Designing a nanobody against a Methylotuvimicrobium alcaliphilum protein

The target is a dinitrogenase iron-molybdenum cofactor biosynthesis domain-containing protein from Methylotuvimicrobium alcaliphilum.

Target sequence: MTMKIAVASQNRKEVTGHTGRCRKFWIYRVEHESVTGKEILELTKEQSFHETSRLEPTPLDDINVLICGGIGDGLARRLAEKNIKVLVTKMIEPDLAIEAFLKGTLKTEPIEHHEHKH

Starting nanobody, numbered sequentially along the chain: QVQLVEYGGGSVQAGGYLRLSCVASGSTDDIYYNGWYRQAPGKERELVASIFFGIIPNYADSVKGRFTISRDNAKNTVYLQMNSLKPEDTAVYYCAARKLDGDGYIYWGQGTQVTVSS

Modelled complex:
């Protein structure tokens, strides 16, 4: 089984801090605890999380993990309902974030608004 | 602090089966990675199977199709079902765990002996 990890990266260079409006994601394929593939996935404007409801399919529905620089609590809950693990990090480089995740060294930030808005 | 204890090792004839259990206690909530490793005499410890978030398994090529890793979150227990055992599977088997947002530290069990006779 291949694990798919998405990293939000609107400029394709850095981890993006506002996932809801992000349309570009690096997709990493992981087998045997190693990266075996990396490609860019670009959503159309109509496919973005901003423009879709929680019930609509998206091209990201088959990922296992999303790494981003920031996410609203509503979107985080939407992704959790699809069994997608969301990790927020201050790391800048997508490749380094993936390496840290696989090694157990990725520093993550809480999604604090998730507990207070509902 | 996490403590891991393996159960289920033993002796079996080739073609047989065993099920190993690894029970975790302590601060287990942020364990994102579980693994089974093995070490035969005179060889280095090697990964046999791993599972991310209890749902995304990975296997060494030598055990694919014969071994299955799974996790029961309610029991804080990780299993390794070993079928179609071969003499070359003889080793001490260790369970391992990593926490997300750590320093890369791996928690290890004490090991359980598996012996497969021809």
């Amino acid at each position: 089984m291949t694990m798919k990890i998405a990293v939000a990266s609107q400029n394709r260079k850095e981890v993006t801090g506002h996932t809801g409006r992000c349309r570009k994601f690096w997709i990493y394929r992981v087998e045997h605890e190693s990266v075996t593939g990396k490609e860019i996935l670009e959503l159309t404007k109509e496919q973005s999380f901003h423009e879709t409801s929680r019930l609509e399919p998206t091209p990201l529905d088959d990922i296992n993990v999303l790494i981003c620089g920031g996410i609203g609590d509503g979107l985080a809950r939407r992704l959790a309902e699809k069994n997608i693990k969301v990790l927020v990090t201050k790391m800048i480089e997508p490749d380094l974030a993936i390496e840290a995740f696989l090694k157990g060294t990725l520093k993550t930030e809480p999604i604090e608004h998730h507990e207070h808005k509902h | 602090q996490v403590q891991l204890v393996e159960y289920g090792g033993g002796s079996v004839q080739a073609g047989g089966y065993l099920r190993l259990s690894c029970v975790a206690s302590g601060s287990t909530d942020d364990i994102y990675y579980n693994g089974w490793y093995r070490q035969a005499p005179g060889k280095e410890r090697e990964l046999v199977a791993s599972i991310f978030f209890g749902i995304i398994p990975n296997y060494a090529d030598s055990v694919k199709g014969r071994f299955t890793i799974s996790r029961d979150n309610a029991k804080n227990t990780v299993y390794l079902q070993m079928n179609s055992l071969k003499p070359e599977d003889t080793a001490v088997y260790y369970c391992a765990a990593r926490k997300l947002d750590g320093d890369g530290y791996i928690y290890w069990g004490q090991g359980t002996q598996v012996t497969v006779s021809s």

All structures and binding effects described here are predicted by computation, not measured.

The first step is D101Y in the binder's CDR3. The aspartate forms a salt bridge with target K107, and its backbone hydrogen bonds to that of target L106. With tyrosine, the modelled interaction gets far weaker. No reliable bound arrangement emerges, so the cause is uncertain, but the ring may be too bulky where the two backbones meet. The starting design remains the current lead.

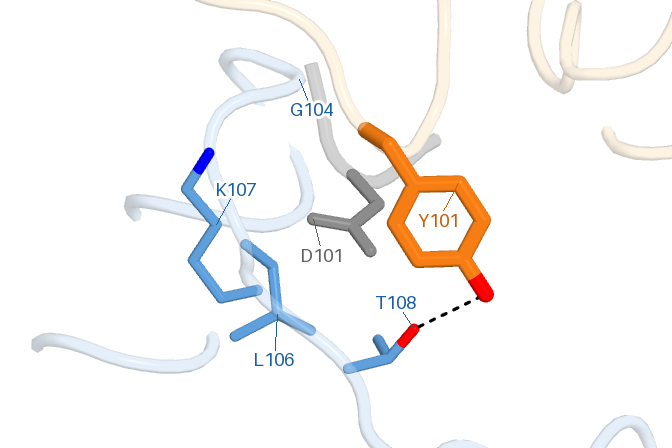
D101Y near target L106, K107 and T108, with the old side chain in gray, the new one in orange and target residues in blue. These views use one predicted model apiece and draw its polar contacts as dashes; the text follows the consensus of the predictions, so the two can differ.

Next comes Y32R in CDR1. The tyrosine lies against target F101 and G104 and hydrogen bonds to the backbone of both. The modelled interaction becomes much weaker, and the binder cannot be placed with confidence. Flexible, charged arginine is probably a poor substitute for a flat ring with a polar tip.

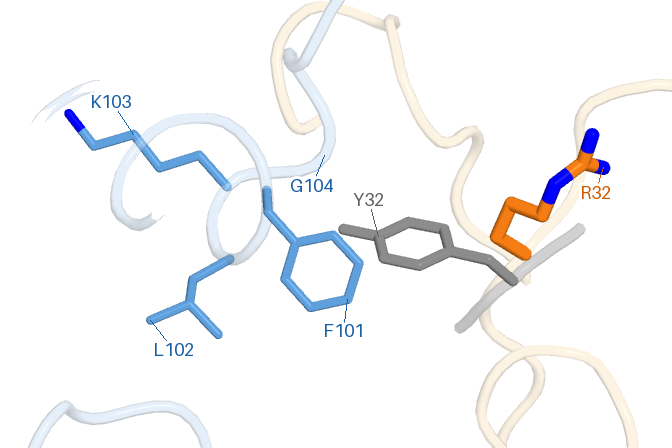
Y32R beside target F101 and G104.

The third step combines Y59F, L100E and G104N. Binder L100 rests on target L87, F101 and T108, while binder Y59 grazes target H32 and binder G104 skims target K103 to T105. The result is a far weaker modelled interaction, with no dependable pose. A carboxylate on a largely nonpolar patch is a plausible cause, though the three effects cannot be separated.

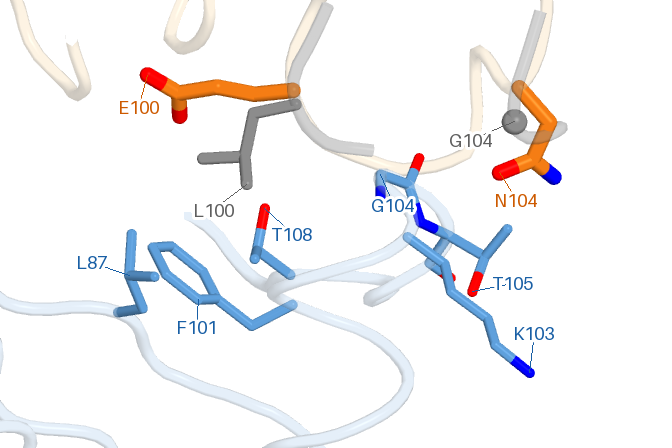
L100E and G104N, laid onto the earlier pose, near target L87, F101, K103 and T108.

D101N returns to the aspartate that pairs with target K107 and bonds to the target L106 backbone. The modelled interaction gets stronger, and this design becomes the current lead. The salt bridge is gone, but the residue keeps its backbone pairing and adds hydrogen bonds to target K107 and T108. A compact, neutral residue seems to suit this loop better than a charged one.

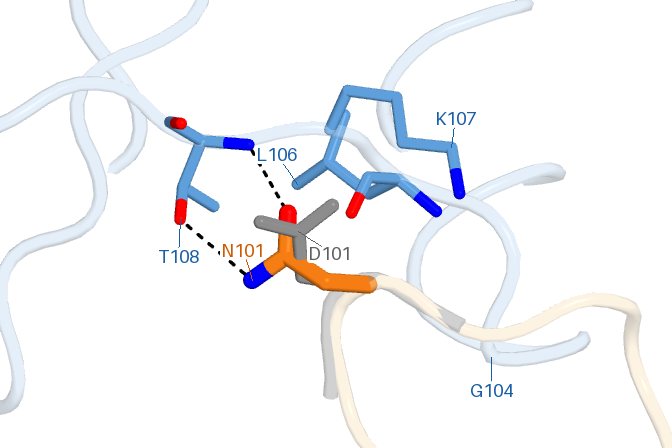
D101N alongside target L106, K107 and T108.

In CDR2, N58G removes a side chain that only brushes target M1 and H32. This strengthens the modelled interaction, so G58 joins N101 in the current lead. Glycine makes no lasting contact with the target, leaving the gain unexplained by contacts; it may let the binder's backbone settle more comfortably.

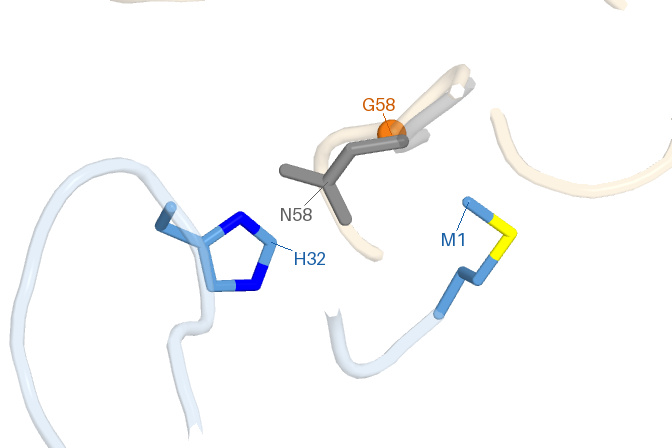
N58G near target M1 and H32.

The sixth step, F52I, replaces a ring that sits against target M3 and F101. The modelled interaction weakens sharply. Isoleucine still reaches M3 but loses F101, suggesting that hydrophobicity alone is insufficient and that spanning both target residues takes the reach of an aromatic ring.

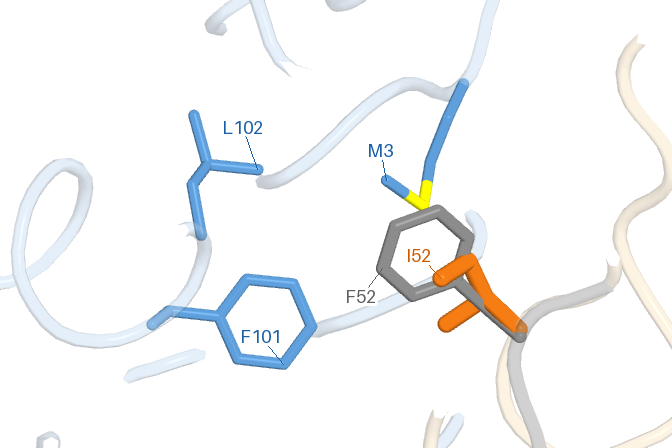
F52I with target M3 and F101.

Y33F takes the hydroxyl from a CDR1 tyrosine that lies against target E33 and hydrogen bonds to it. The modelled interaction is essentially unchanged, and the current lead keeps its tyrosine. Phenylalanine has no persistent target contact, so this hydrogen bond apparently adds little, perhaps because water can satisfy the glutamate about as well.

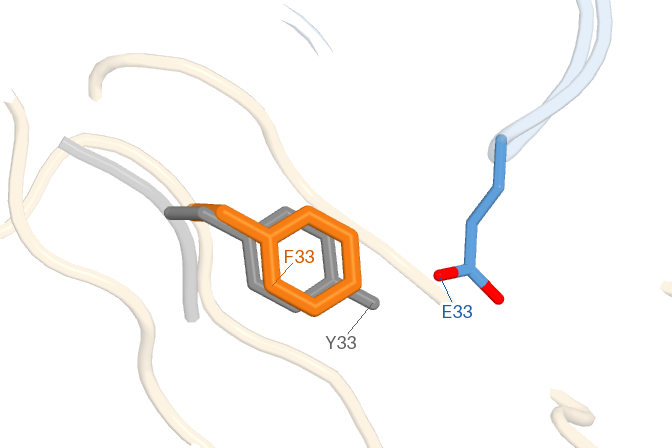
Y33F beside target E33.

Y33R places a positive charge at the same position, in place of the tyrosine bonded to target E33. Here the modelled interaction gets weaker. Arginine both touches the glutamate and forms a salt bridge with it, so the contacts do not account for the loss. The ring may help support the binder's own loops in a way that a flexible chain cannot.

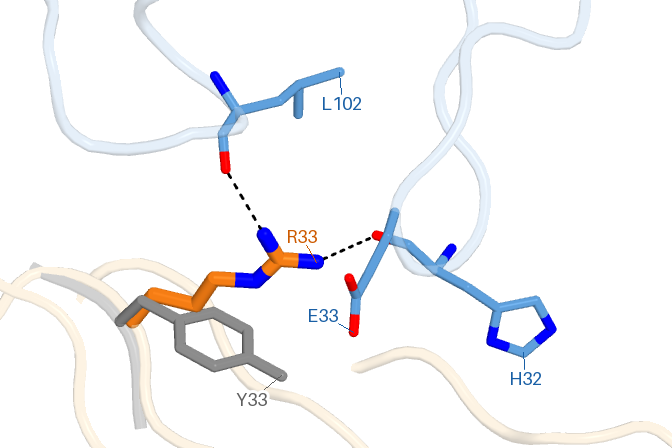
Y33R among target H32, E33 and L102.

The ninth step is G104Q, at the CDR3 glycine that passes lightly over target K103, G104 and T105. A much weaker modelled interaction follows. Glutamine settles against target K103 and T105, but binder G102 loses its backbone hydrogen bond to target K107. The added side chain probably pushes CDR3 out of its close fit with the target loop.

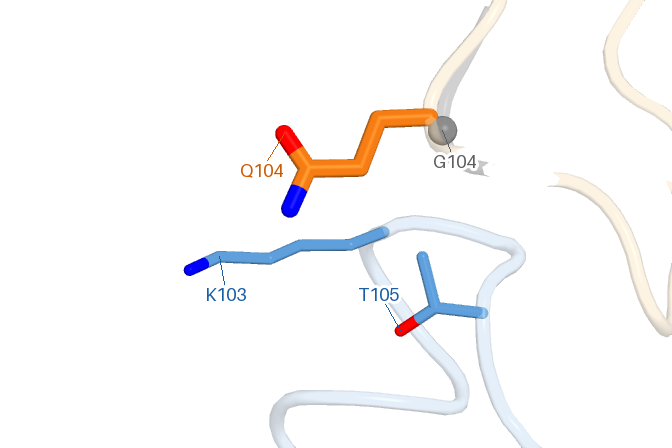
Binder G104Q next to target K103 and T105.

Y32W, Y33R and F52L are then made together. In the current lead, Y32 rests on target F101 and G104 and bonds to their backbone and that of target L102; binder Y33 engages target E33, and binder F52 spans target M3 and F101. The modelled interaction comes out far weaker. Tryptophan retains only the F101 packing, leucine only M3, and arginine forms its salt bridge. Binder I56 also leaves target M3, and binder G102 loses its bond to target K107. The damage is likely shared, since Y33R alone costs less.

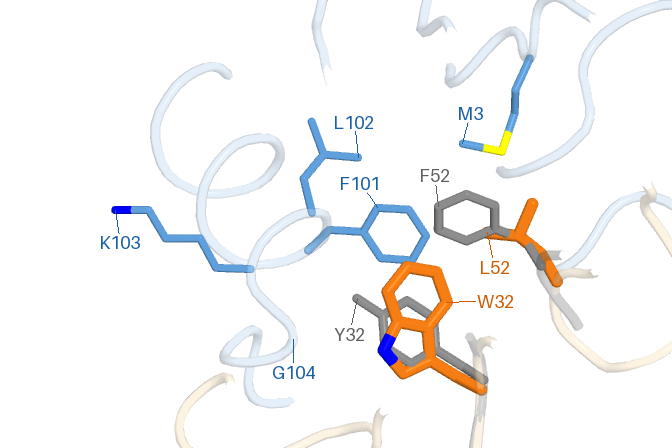
Y32W and F52L with target M3, F101 and G104.

N101G strips the side chain from the binder residue that hydrogen bonds to target L106, K107 and T108. The modelled interaction holds about steady, and N101 stays. Glycine keeps the backbone bonds to L106 and K107 and adds one to target G104, which binder R98 and L100 now also touch. Losses include the contacts with target T108 and the bond from binder G102 to target K107. Since glycine does about as well as asparagine, the earlier gain may owe more to shedding the charge while staying small than to the amide itself.

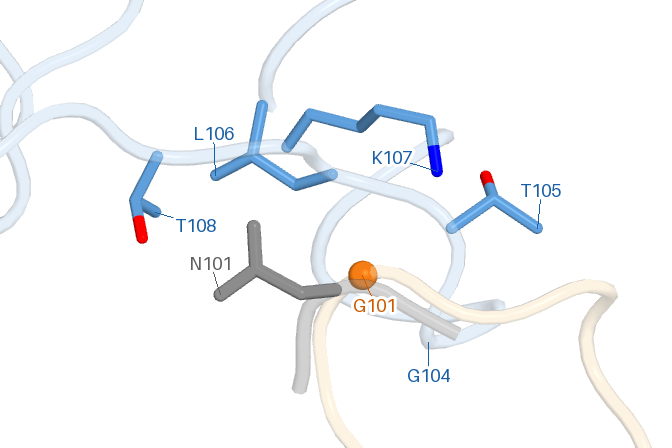
N101G along the target stretch from G104 to T108.

The twelfth step, P57R, alters a CDR2 proline that leans on target M1. It leaves the modelled interaction weaker. Arginine hardly meets the methionine, and its long, charged chain may be ill suited to a place beside the target's amino terminus.

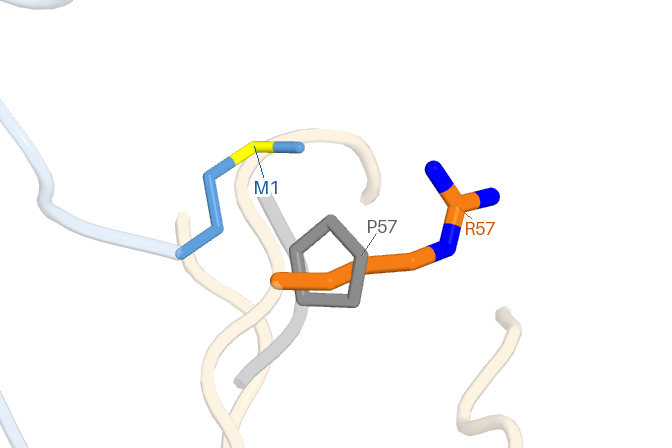
P57R beside target M1.

Another step joins I55R, G58F and K99L. Binder I55 only skims target N83 and K85, binder G58 has no regular partner, and binder K99 grazes target G104. There is no appreciable change in the modelled interaction, and none of the three is kept. R55 bonds to the target N83 backbone, F58 covers target M1 to M3, E31 and H32, and L99 stays peripheral. Binder F53 gains target V65, but binder Y37 loses its bond to target E33 and binder L100 leaves target T108. Gains and losses may simply cancel.

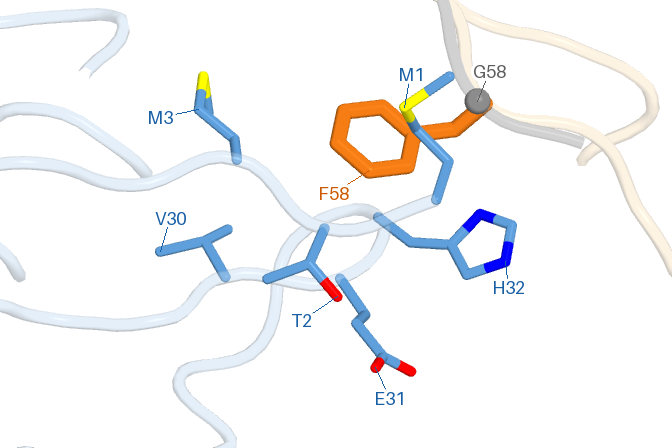
G58F with target M1, T2, M3, E31 and H32.

F52Y, G58L and K99N follow as a set, changing the ring on target M3 and F101, the unengaged glycine and the lysine at the edge of target G104. The modelled interaction grows stronger, and all three enter the current lead. Y52 preserves both ring contacts, L58 lies across target M1, T2 and M3, and N99 remains marginal. The leucine's new packing is an attractive explanation, but no variant isolates it.

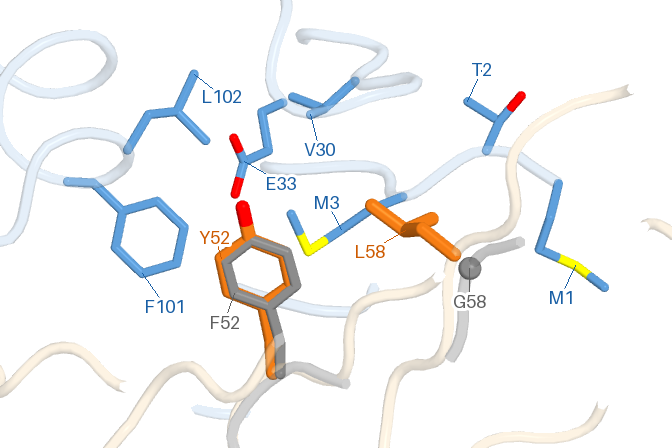
F52Y and G58L with target M1, T2, M3 and F101.

The fifteenth step brings Y33H, F53W and Y59F. Binder Y33 touches and bonds to target E33, binder F53 rests on target K85, L87 and F101, and the binder Y59 backbone now bonds to target H32. Together the substitutions weaken the modelled interaction. Histidine keeps the hydrogen bond but not the packing, tryptophan adds target V65, F59 loses the backbone bond, and binder R98 no longer lies against target K103. The larger ring's extra contact apparently fails to offset the losses, though no single substitution can be blamed.

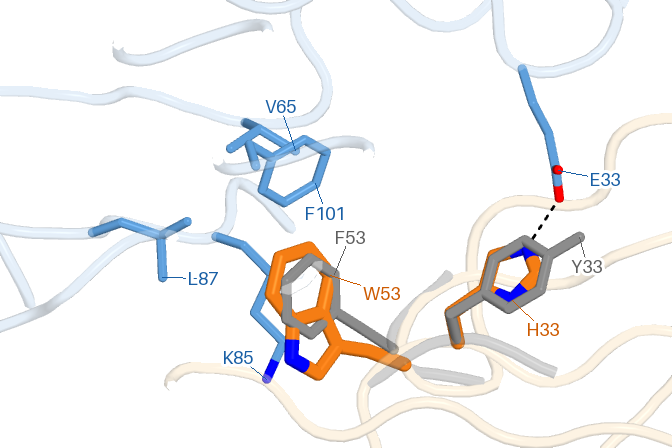
F53W and Y33H with target E33, V65, K85, L87 and F101.

P57T revisits the proline, which in the current lead only brushes target M1. The modelled interaction stays much the same, and proline is retained. Threonine is equally peripheral. Binder R98 shifts its hydrogen bond from the backbone of target L102 to that of K103, while binder Y33 and L58 lose packing on target E33 and M1, respectively. The position seems to accept a small, neutral residue more readily than arginine.

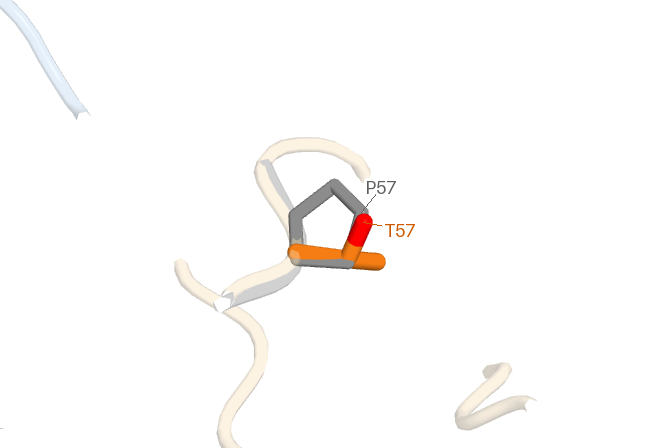
P57T, with no target residue near enough to be drawn.

Y33T puts a short hydroxyl-bearing side chain in place of the tyrosine that meets target E33. The modelled interaction gets weaker. Threonine scarcely reaches the glutamate, but phenylalanine gives up that contact without penalty, so the missing ring is the likelier cause.

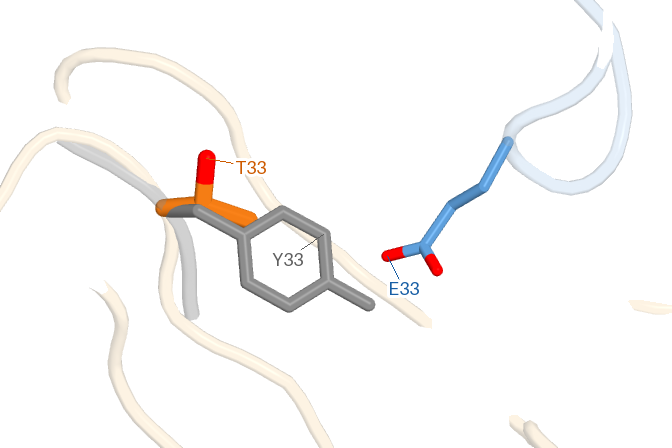
Y33T beside target E33.

Y32P, Y33I and Y52R together replace three binder tyrosines, which respectively contact target F101 and G104, target E33, and target M3 and F101. The modelled interaction is far weaker, and no trustworthy pose is found. Losing three rings while bringing a charge to a nonpolar patch probably dismantles the centre of the interface, although the individual effects are unknown.

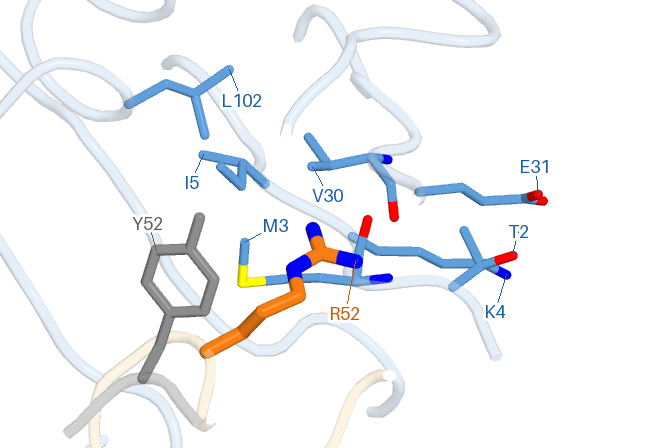
Y52R, laid onto the earlier pose, near target M3, V30 and L102.

The best design overall is that of the fourteenth step, carrying F52Y, N58L (by way of glycine), K99N and D101N. Its modelled interaction is far stronger than that of the starting nanobody, and its interface is predicted with confidence.

Final sequence: QVQLVEYGGGSVQAGGYLRLSCVASGSTDDIYYNGWYRQAPGKERELVASIYFGIIPLYADSVKGRFTISRDNAKNTVYLQMNSLKPEDTAVYYCAARNLNGDGYIYWGQGTQVTVSS

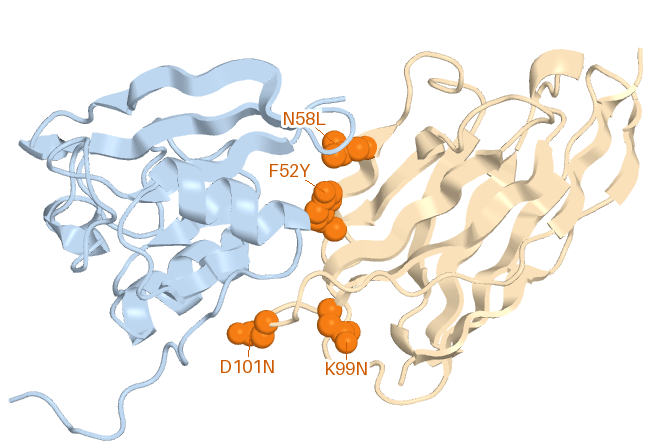
The final complex, with the target in pale blue, the binder in pale orange and side chains that differ from the start as orange spheres.

Against this target, the predictions favor an aromatic cluster around target F101: tyrosine at binder position 32 to bond to the target backbone, tyrosine or phenylalanine at 52 to reach across to target M3, and the original phenylalanine at 53. Binder position 33, facing target E33, does best with tyrosine or phenylalanine. Leucine at binder position 58 covers the target's first residues in the best design, though its separate contribution is untested.

In CDR3, the predictions favor close backbone pairing with the target loop from G104 to T108, with a small, neutral residue at binder position 101 and glycine at binder position 104. Leucine is the safer choice at binder position 100, where glutamate is tried only in combination. They disfavor bulk at binder positions 101 and 104, loss of the rings at 32, 33 and 52, and arginine at 57. Salt bridges to target E33 and K107 look inviting, yet in both places a suitably shaped neutral residue gives the stronger modelled interaction.